Designing a minibinder against a cyanobacterial transcription regulator

The target is a transcription regulator with an HTH domain from Cyanophyceae, possibly just one domain of it: MQNIARISGKMTLTINPESYGKLLSKYLPKVITNEAENERALSIAETLSNQSDLTPEEEQLLDLLVTLIEDFETKQYTFENNSTPLSRLHFLMEANNLRQSDLLDIFGSKGIASEVFNGKRQISKNHAVRLGARFNVDPALFLV

The starting minibinder is: SQIRFLKRIAFRLMMRIFAPSRLIEEAGGDEEIVASAETARSRYQLKYNDLQEILEALERQARQ

Computed backbone of the complex, before any changes:
């Protein structure tokens, strides 16, 4: 998983209007209003996402389908929001290929770090500020 | 951009949530299949929720 602070490459994709128009005509993406329409959109998105190489036009279509599916799903499917300060820290560590030992300077000791990662100790405001600086994100991500 | 890249990751996580959910609906009460699918869904749902929280924070930062 790539470092989320690293953004590189092209800022936009250049697409061919005729090629994109053919894809739109073939797949007929639309606002999703029921489960059958959502299943169709998911099937197309899965097909595109499983291809090893996508054209810029196919990438644009996949992004459109993702947007439409997410709009429907967030209105229809209730996700339990089980995100916690600790789970967000674990996410960022995995994204940056970091181990607990890489953050000892933030926590000050193995003992304190172990208690935080075991859930026995909450992340303090001072630790959250340091973590925010380390990951270049709002410290609030690490606080209740 | 970083936000666009992370949104693509969030979609891929969401697809992993829904594939197990469809399997649960099709399992017809097979408890072992249901339990396995629920475990997988729960794991990806947490990652998806974490990523959404991070995305919201980054989008807020970009507006400042």
């Amino acid at each position: 998983m790539q470092n989320i602070a690293r953004i590189s490459g092209k800022m936009t994709l250049t697409i061919n209007p005729e090629s994109y128009g053919k894809l739109l005509s073939k797949y007929l993406p639309k606002v999703i209003t029921n489960e059958a329409e959502n299943e169709r959109a998911l099937s197309i998105a899965e097909t595109l996402s499983n291809q090893s190489d996508l054209t810029p036009e196919e990438e644009q279509l996949l992004d459109l389908l993702v947007t439409l599916i997410e709009d429907f799903e967030t209105k229809q499917y209730t996700f339990e929001n089980n995100s916690t300060p600790l789970s967000r820290l674990h996410f960022l560590m995995e994204a940056n290929n970091l181990r607990q030992s890489d953050l000892l300077d933030i926590f000050g000791s193995k003992g304190i770090a172990s208690e935080v990662f075991n859930g026995k100790r909450q992340i303090s405001k001072n630790h959250a500020v340091r973590l925010g600086a380390r990951f270049n994100v709002d410290p609030a991500l690490f606080l209740v | 951009s970083q936000i666009r890249f992370l949104k693509r990751i969030a979609f891929r996580l969401m697809m992993r949530i829904f594939a197990p959910s469809r399997l649960i609906e099709e399992a017809g009460g097979d408890e072992e299949i249901v339990a396995s699918a629920e475990t997988a869904r729960s794991r990806y749902q947490l990652k998806y929720n974490d990523l959404q929280e991070i995305l919201e924070a980054l989008e807020r930062q970009a507006r400042q």

All structures and binding outcomes here are computed predictions, and none has been measured.

Does L51A/Q61E make a better, worse or equivalent binder? A better one, by prediction, so this mutant becomes the current lead. In the binder's second helix, A51 still rests against target F91, and first-helix residues L6 and I9 now reach that ring too, perhaps because alanine leaves room. Position 61 loses its faint contact with target N136, V137 and D138. Neither substitution is tested alone.

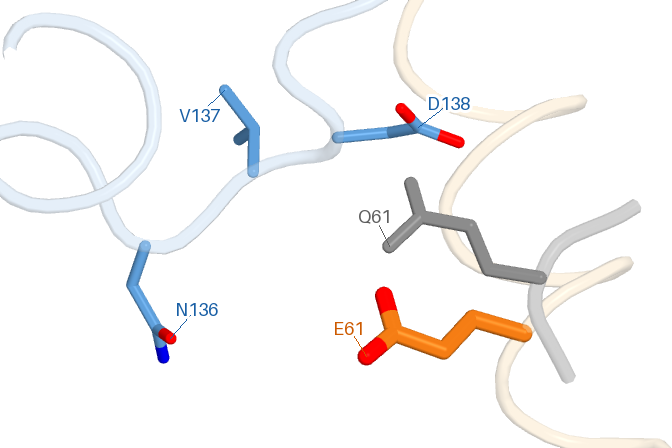
Q61E near target N136, V137 and D138, with the old side chain gray, the new one orange and target residues blue. Each close-up shows one of several predicted models, with close polar atoms joined by dashes; some don't hold up in repeat predictions, and the text doesn't count them.

What happens to affinity when R16K/N49S is introduced? Predicted affinity rises, and both substitutions are carried forward. Binder position 16 has no lasting contact before or after. Position 49 trades hydrogen bonds with target N82 and the E80 backbone for packing against N81. These contacts do not explain the gain.

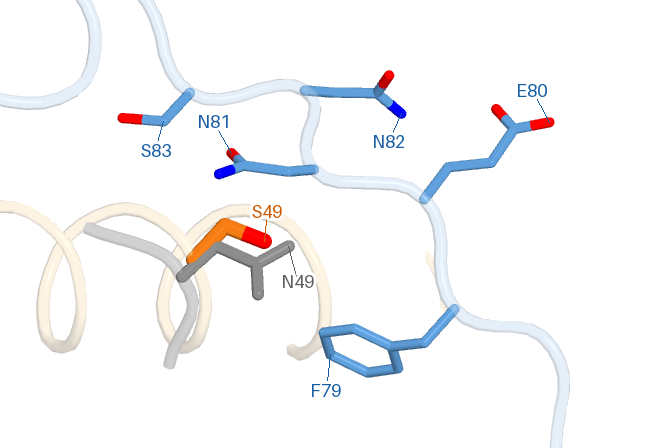
N49S beside target E80, N81 and N82.

If the current lead acquires F5I/F18S, which way does binding move? Probably nowhere: the prediction is about level, and the lead stays. In the first helix, I5 loses the contact with target A95, while S18 replaces ring packing on target E73 and Y77 with a hydrogen bond to E73. New contacts, including a salt bridge from binder R8 to target E59, may offset the losses.

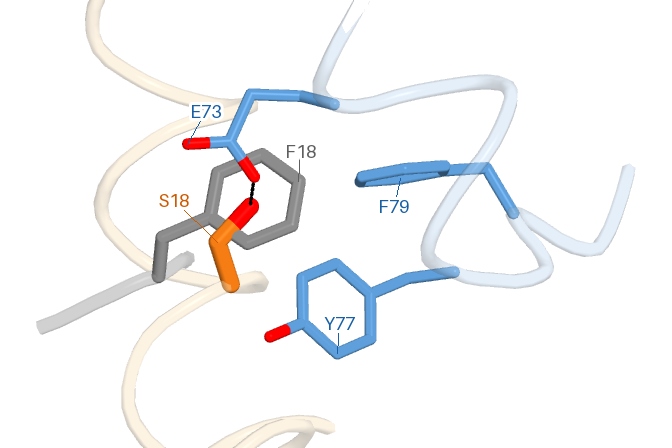
F18S near target E73, Y77 and F79.

After S21I/D50Q, does the binder attach better? No, it is predicted to attach far less well, and the mutant is dropped. It cannot be placed reliably on the target. In the lead, S21 only grazes target Y77, whereas D50 hydrogen-bonds to target S83 and S87 and lies against R88 and F91. A longer, neutral glutamine may not fit that site, though S21I could contribute.

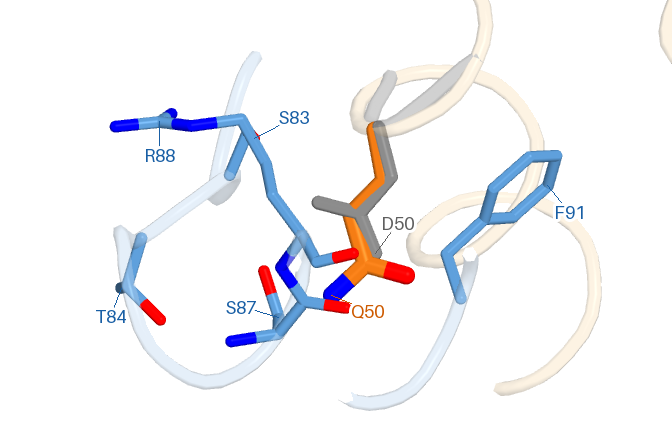
D50Q laid onto the lead's pose, near target S83, S87, R88 and F91.

Does I9L/M14Q make the binder less effective? Yes, predicted binding weakens, so the lead stands. Binder L9 keeps the contact with target F91. Q14 retains target E70 and hydrogen-bonds to E73, but loses methionine's packing against I69. A polar amide may suit this partly hydrophobic spot poorly.

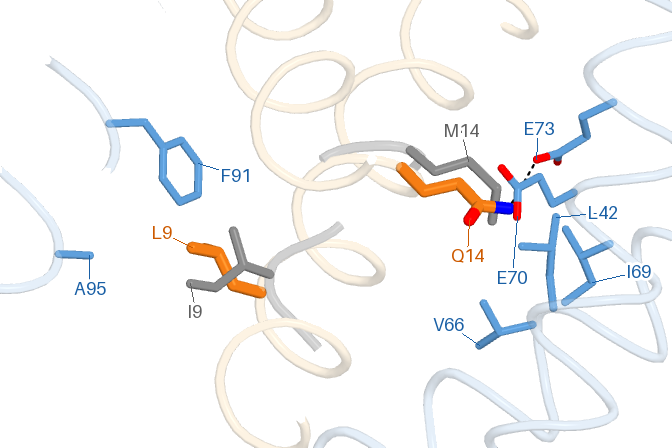
M14Q and I9L with target I69, E70, E73 and F91.

Would Y48R/D50S hurt how the binder sticks? Yes, it is predicted to hurt greatly, and it is not kept. No dependable bound arrangement emerges. In the lead, Y48 hydrogen-bonds to target E70 and leans on F79, while D50 bonds to target S83 and S87. Disturbing both may unseat the second helix.

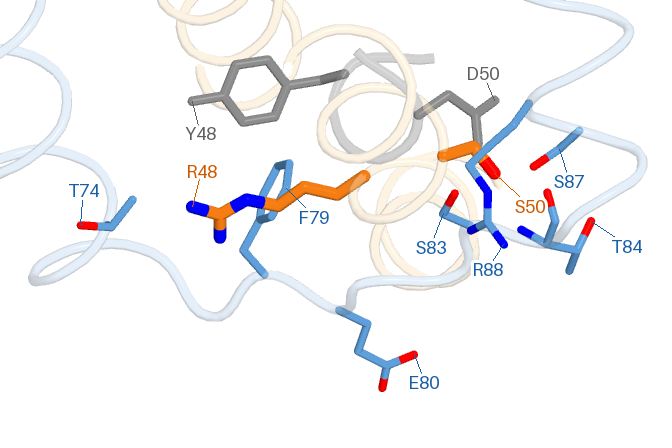
Y48R/D50S laid onto the lead's pose, near target F79, S83, S87 and R88.

Is the I3A/K7Q mutant better, worse or equivalent? Worse, as modelled, and the lead is unchanged. Neither original first-helix residue holds a steady contact, and of the replacements only Q7 brushes the target, at D63. Losing a positive charge near an acidic surface may matter, but the contacts give no clear explanation.

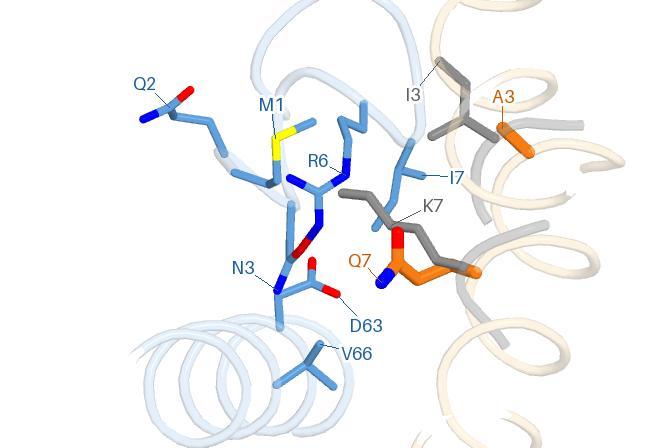
K7Q and I3A with target residues including D63 and V66.

How does affinity respond to M14L/F18Y? Computed affinity rises, and this mutant becomes the current lead. Binder L14 leaves target I69 but lies against E70, E73 and F79. Y18 keeps the ring's contacts with target E73 and Y77, adds E39 and L42, and hydrogen-bonds to E35. Tyrosine offers both a packing surface and a hydroxyl, which plausibly suits this acidic patch, although either substitution could drive the gain.

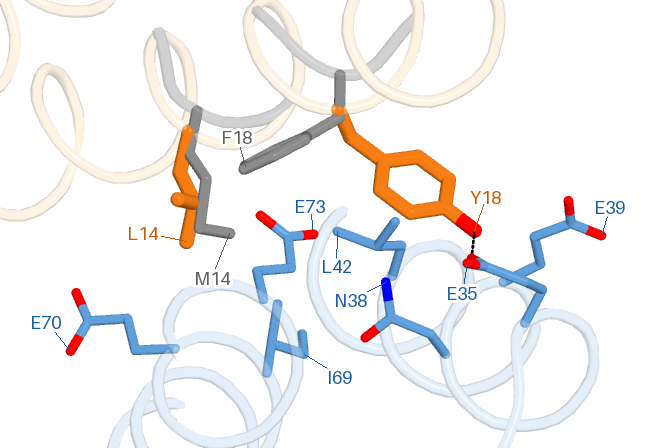
F18Y and M14L among target E35, E39, L42, E70 and E73.

If the lead takes on R22Q/A51L, where does binding go? Downward, the prediction says, so neither is retained. Binder R22 forms salt bridges with target E35 and E39, while Q22 offers only a hydrogen bond to E39. The restored L51 still meets target F91, but binder L6 loses that ring and F5 loses target A95, suggesting that the bulkier residue crowds the first helix.

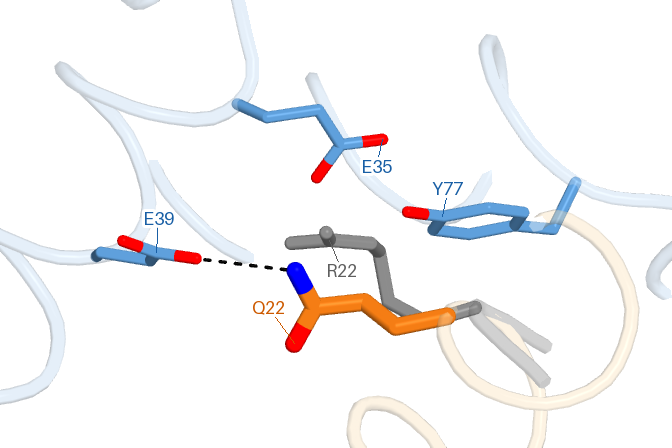
R22Q near target E35, E39 and Y77.

Does the binder attach better with K47A/A57V? No, it is expected to attach about as before, and the lead stays. In the second helix, A47 gives up the salt bridge to target E94, while V57 keeps target L141 and adds D138. Either that bridge matters little or the added packing compensates.

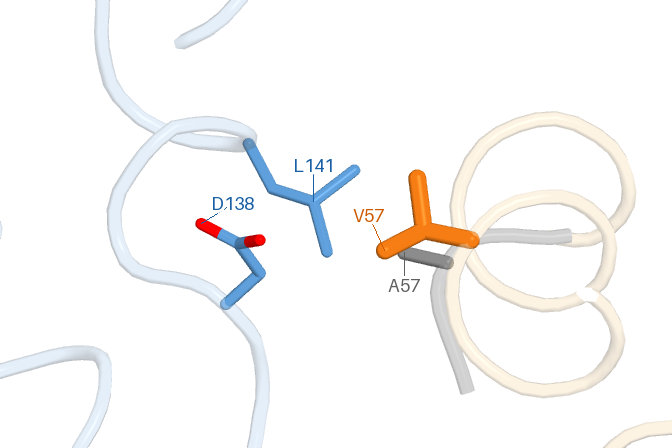
A57V beside target D138 and L141.

Does R22Q/A57V leave the binder less effective? No, it is predicted to be about equally effective, and the lead is kept. Binder Q22 again trades salt bridges for a hydrogen bond to target E39, and V57 again reaches target D138. This points toward A51L as the liability in R22Q/A51L, unless valine masks a cost here.

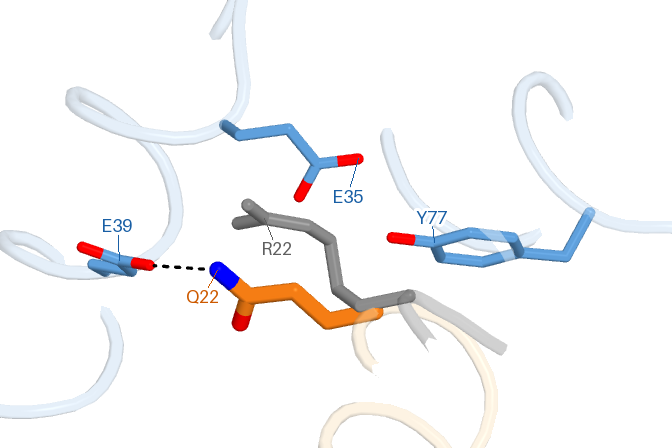
R22Q with target E35, E39 and Y77.

Would Q2L/Y18T harm binding? Yes, according to the prediction, and the mutant is set aside. Binder L2 cannot make glutamine's hydrogen bond to the backbone of target F135. T18 still touches target E73 and Y77 but no longer reaches E35, E39 or L42. Either first-helix loss could account for the decline.

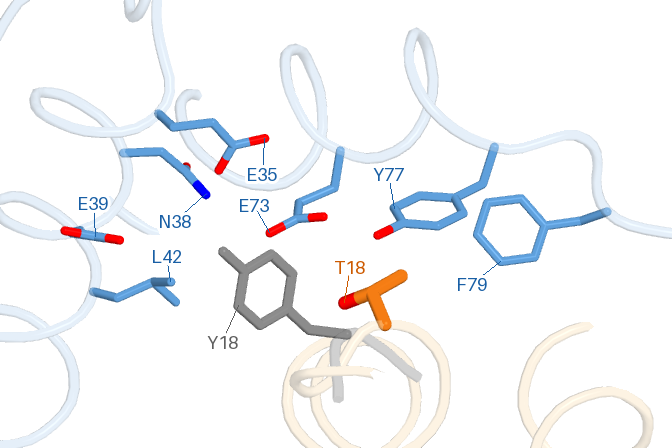
Y18T near target E35, E39, L42, E73 and Y77.

Does R22Q/D50S give a better, worse or equivalent binder? A worse one, as computed, so the lead holds. Binder Q22 again lacks the salt bridges. S50 keeps target S87 and R88 but loses the S83 hydrogen bond and F91 packing. Because R22Q is tolerated alongside A57V, D50S is the likelier cause. The steeper fall with Y48R/D50S suggests that Y48 matters too, although that mutant comes from an earlier lead.

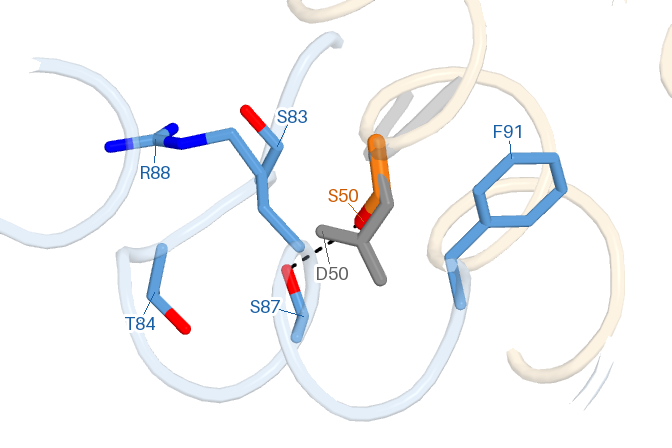
D50S near target S83, S87, R88 and F91.

What does I9V/L46M do to affinity? Predicted affinity falls, and neither substitution is kept. Binder V9 still meets target F91, and M46, like leucine, sits against target N82 and S87. Elsewhere, binder F11 loses target L42 and Y18 loses target Y77. A subtle shift in seating is possible, but the local contacts do not explain the result.

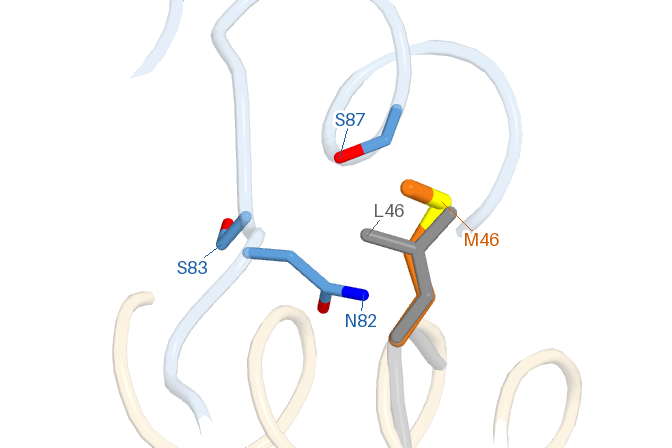
L46M beside target N82, S83 and S87.

Suppose the lead acquires Y18L/E53K: which way does binding move? Downward, by prediction, and the lead remains. Binder L18 contacts target L42 and E73 but loses E35, E39 and Y77. Binder E53 hydrogen-bonds to target N81 and rests on R88, whereas K53 only skims them. Lysine may be repelled by that arginine, so both substitutions are plausible causes.

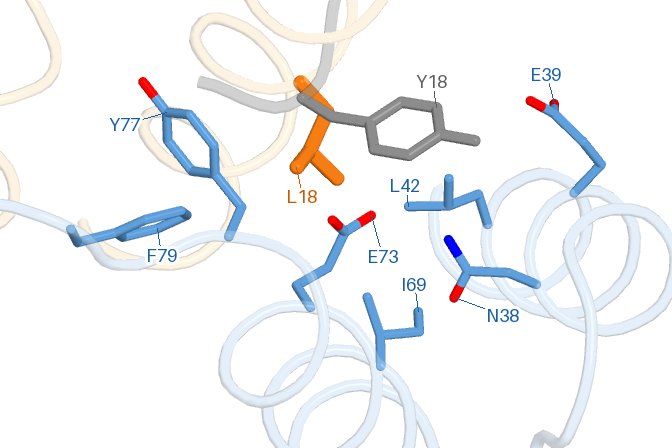
Y18L near target E39, L42, E73 and Y77.

After M15A/I17V, does the binder hold on better? No, modelled binding is about the same, and the mutant is not adopted. Binder A15 loses methionine's contact with target E46, while V17 stays against target F79. Binder F11 now reaches E46 and K7 forms a salt bridge with target D63, which may compensate.

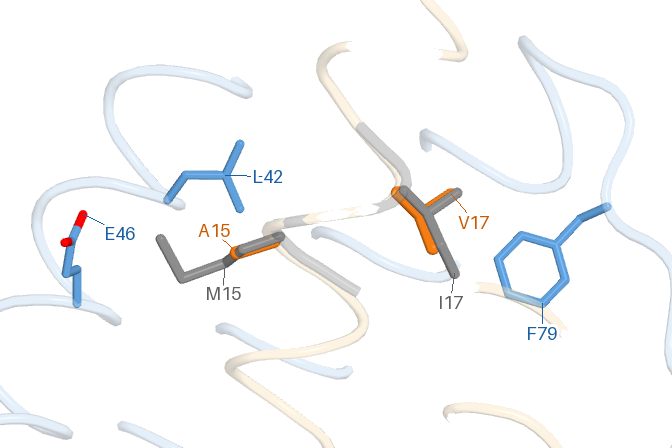
M15A/I17V near target L42, E46 and F79.

The best design overall carries L51A/Q61E, R16K/N49S and M14L/F18Y. It has a confidently modelled interface and is predicted to bind far better than the start: SQIRFLKRIAFRLLMKIYAPSRLIEEAGGDEEIVASAETARSRYQLKYSDAQEILEALEREARQ

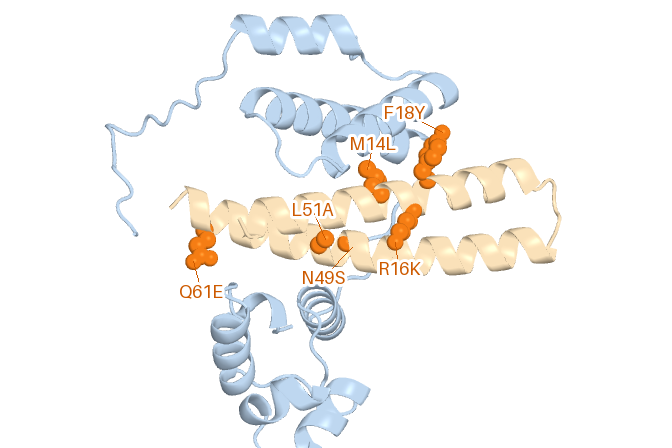
The final complex, with the target pale blue, the binder pale orange and side chains that differ from the start as orange spheres.

On the binder's first helix, the predictions favor hydrophobic and aromatic side chains against the target's acidic helices: F11 on target L42, A45 and V66, leucine at 14, and tyrosine at 18, where it packs broadly and bonds to target E35. Mutants carrying glutamine at 14, or replacing Y18 with threonine or leucine, fare worse, although one with serine matches the earlier phenylalanine lead.

On the second helix, they favor aspartate at 50 for target S83 and S87, tyrosine at 48 for target E70 and F79, and glutamate at 53 beside target R88. Target F91 appears best served by nonpolar binder residues L6, I9 and I54, with a small alanine at 51. Binder positions 15, 17, 22, 47 and 57 seem more forgiving. Since all substitutions come in pairs, these assignments are inferences, but the predictions argue against extra bulk at 51, positive charge at 53 and, above all, replacing D50.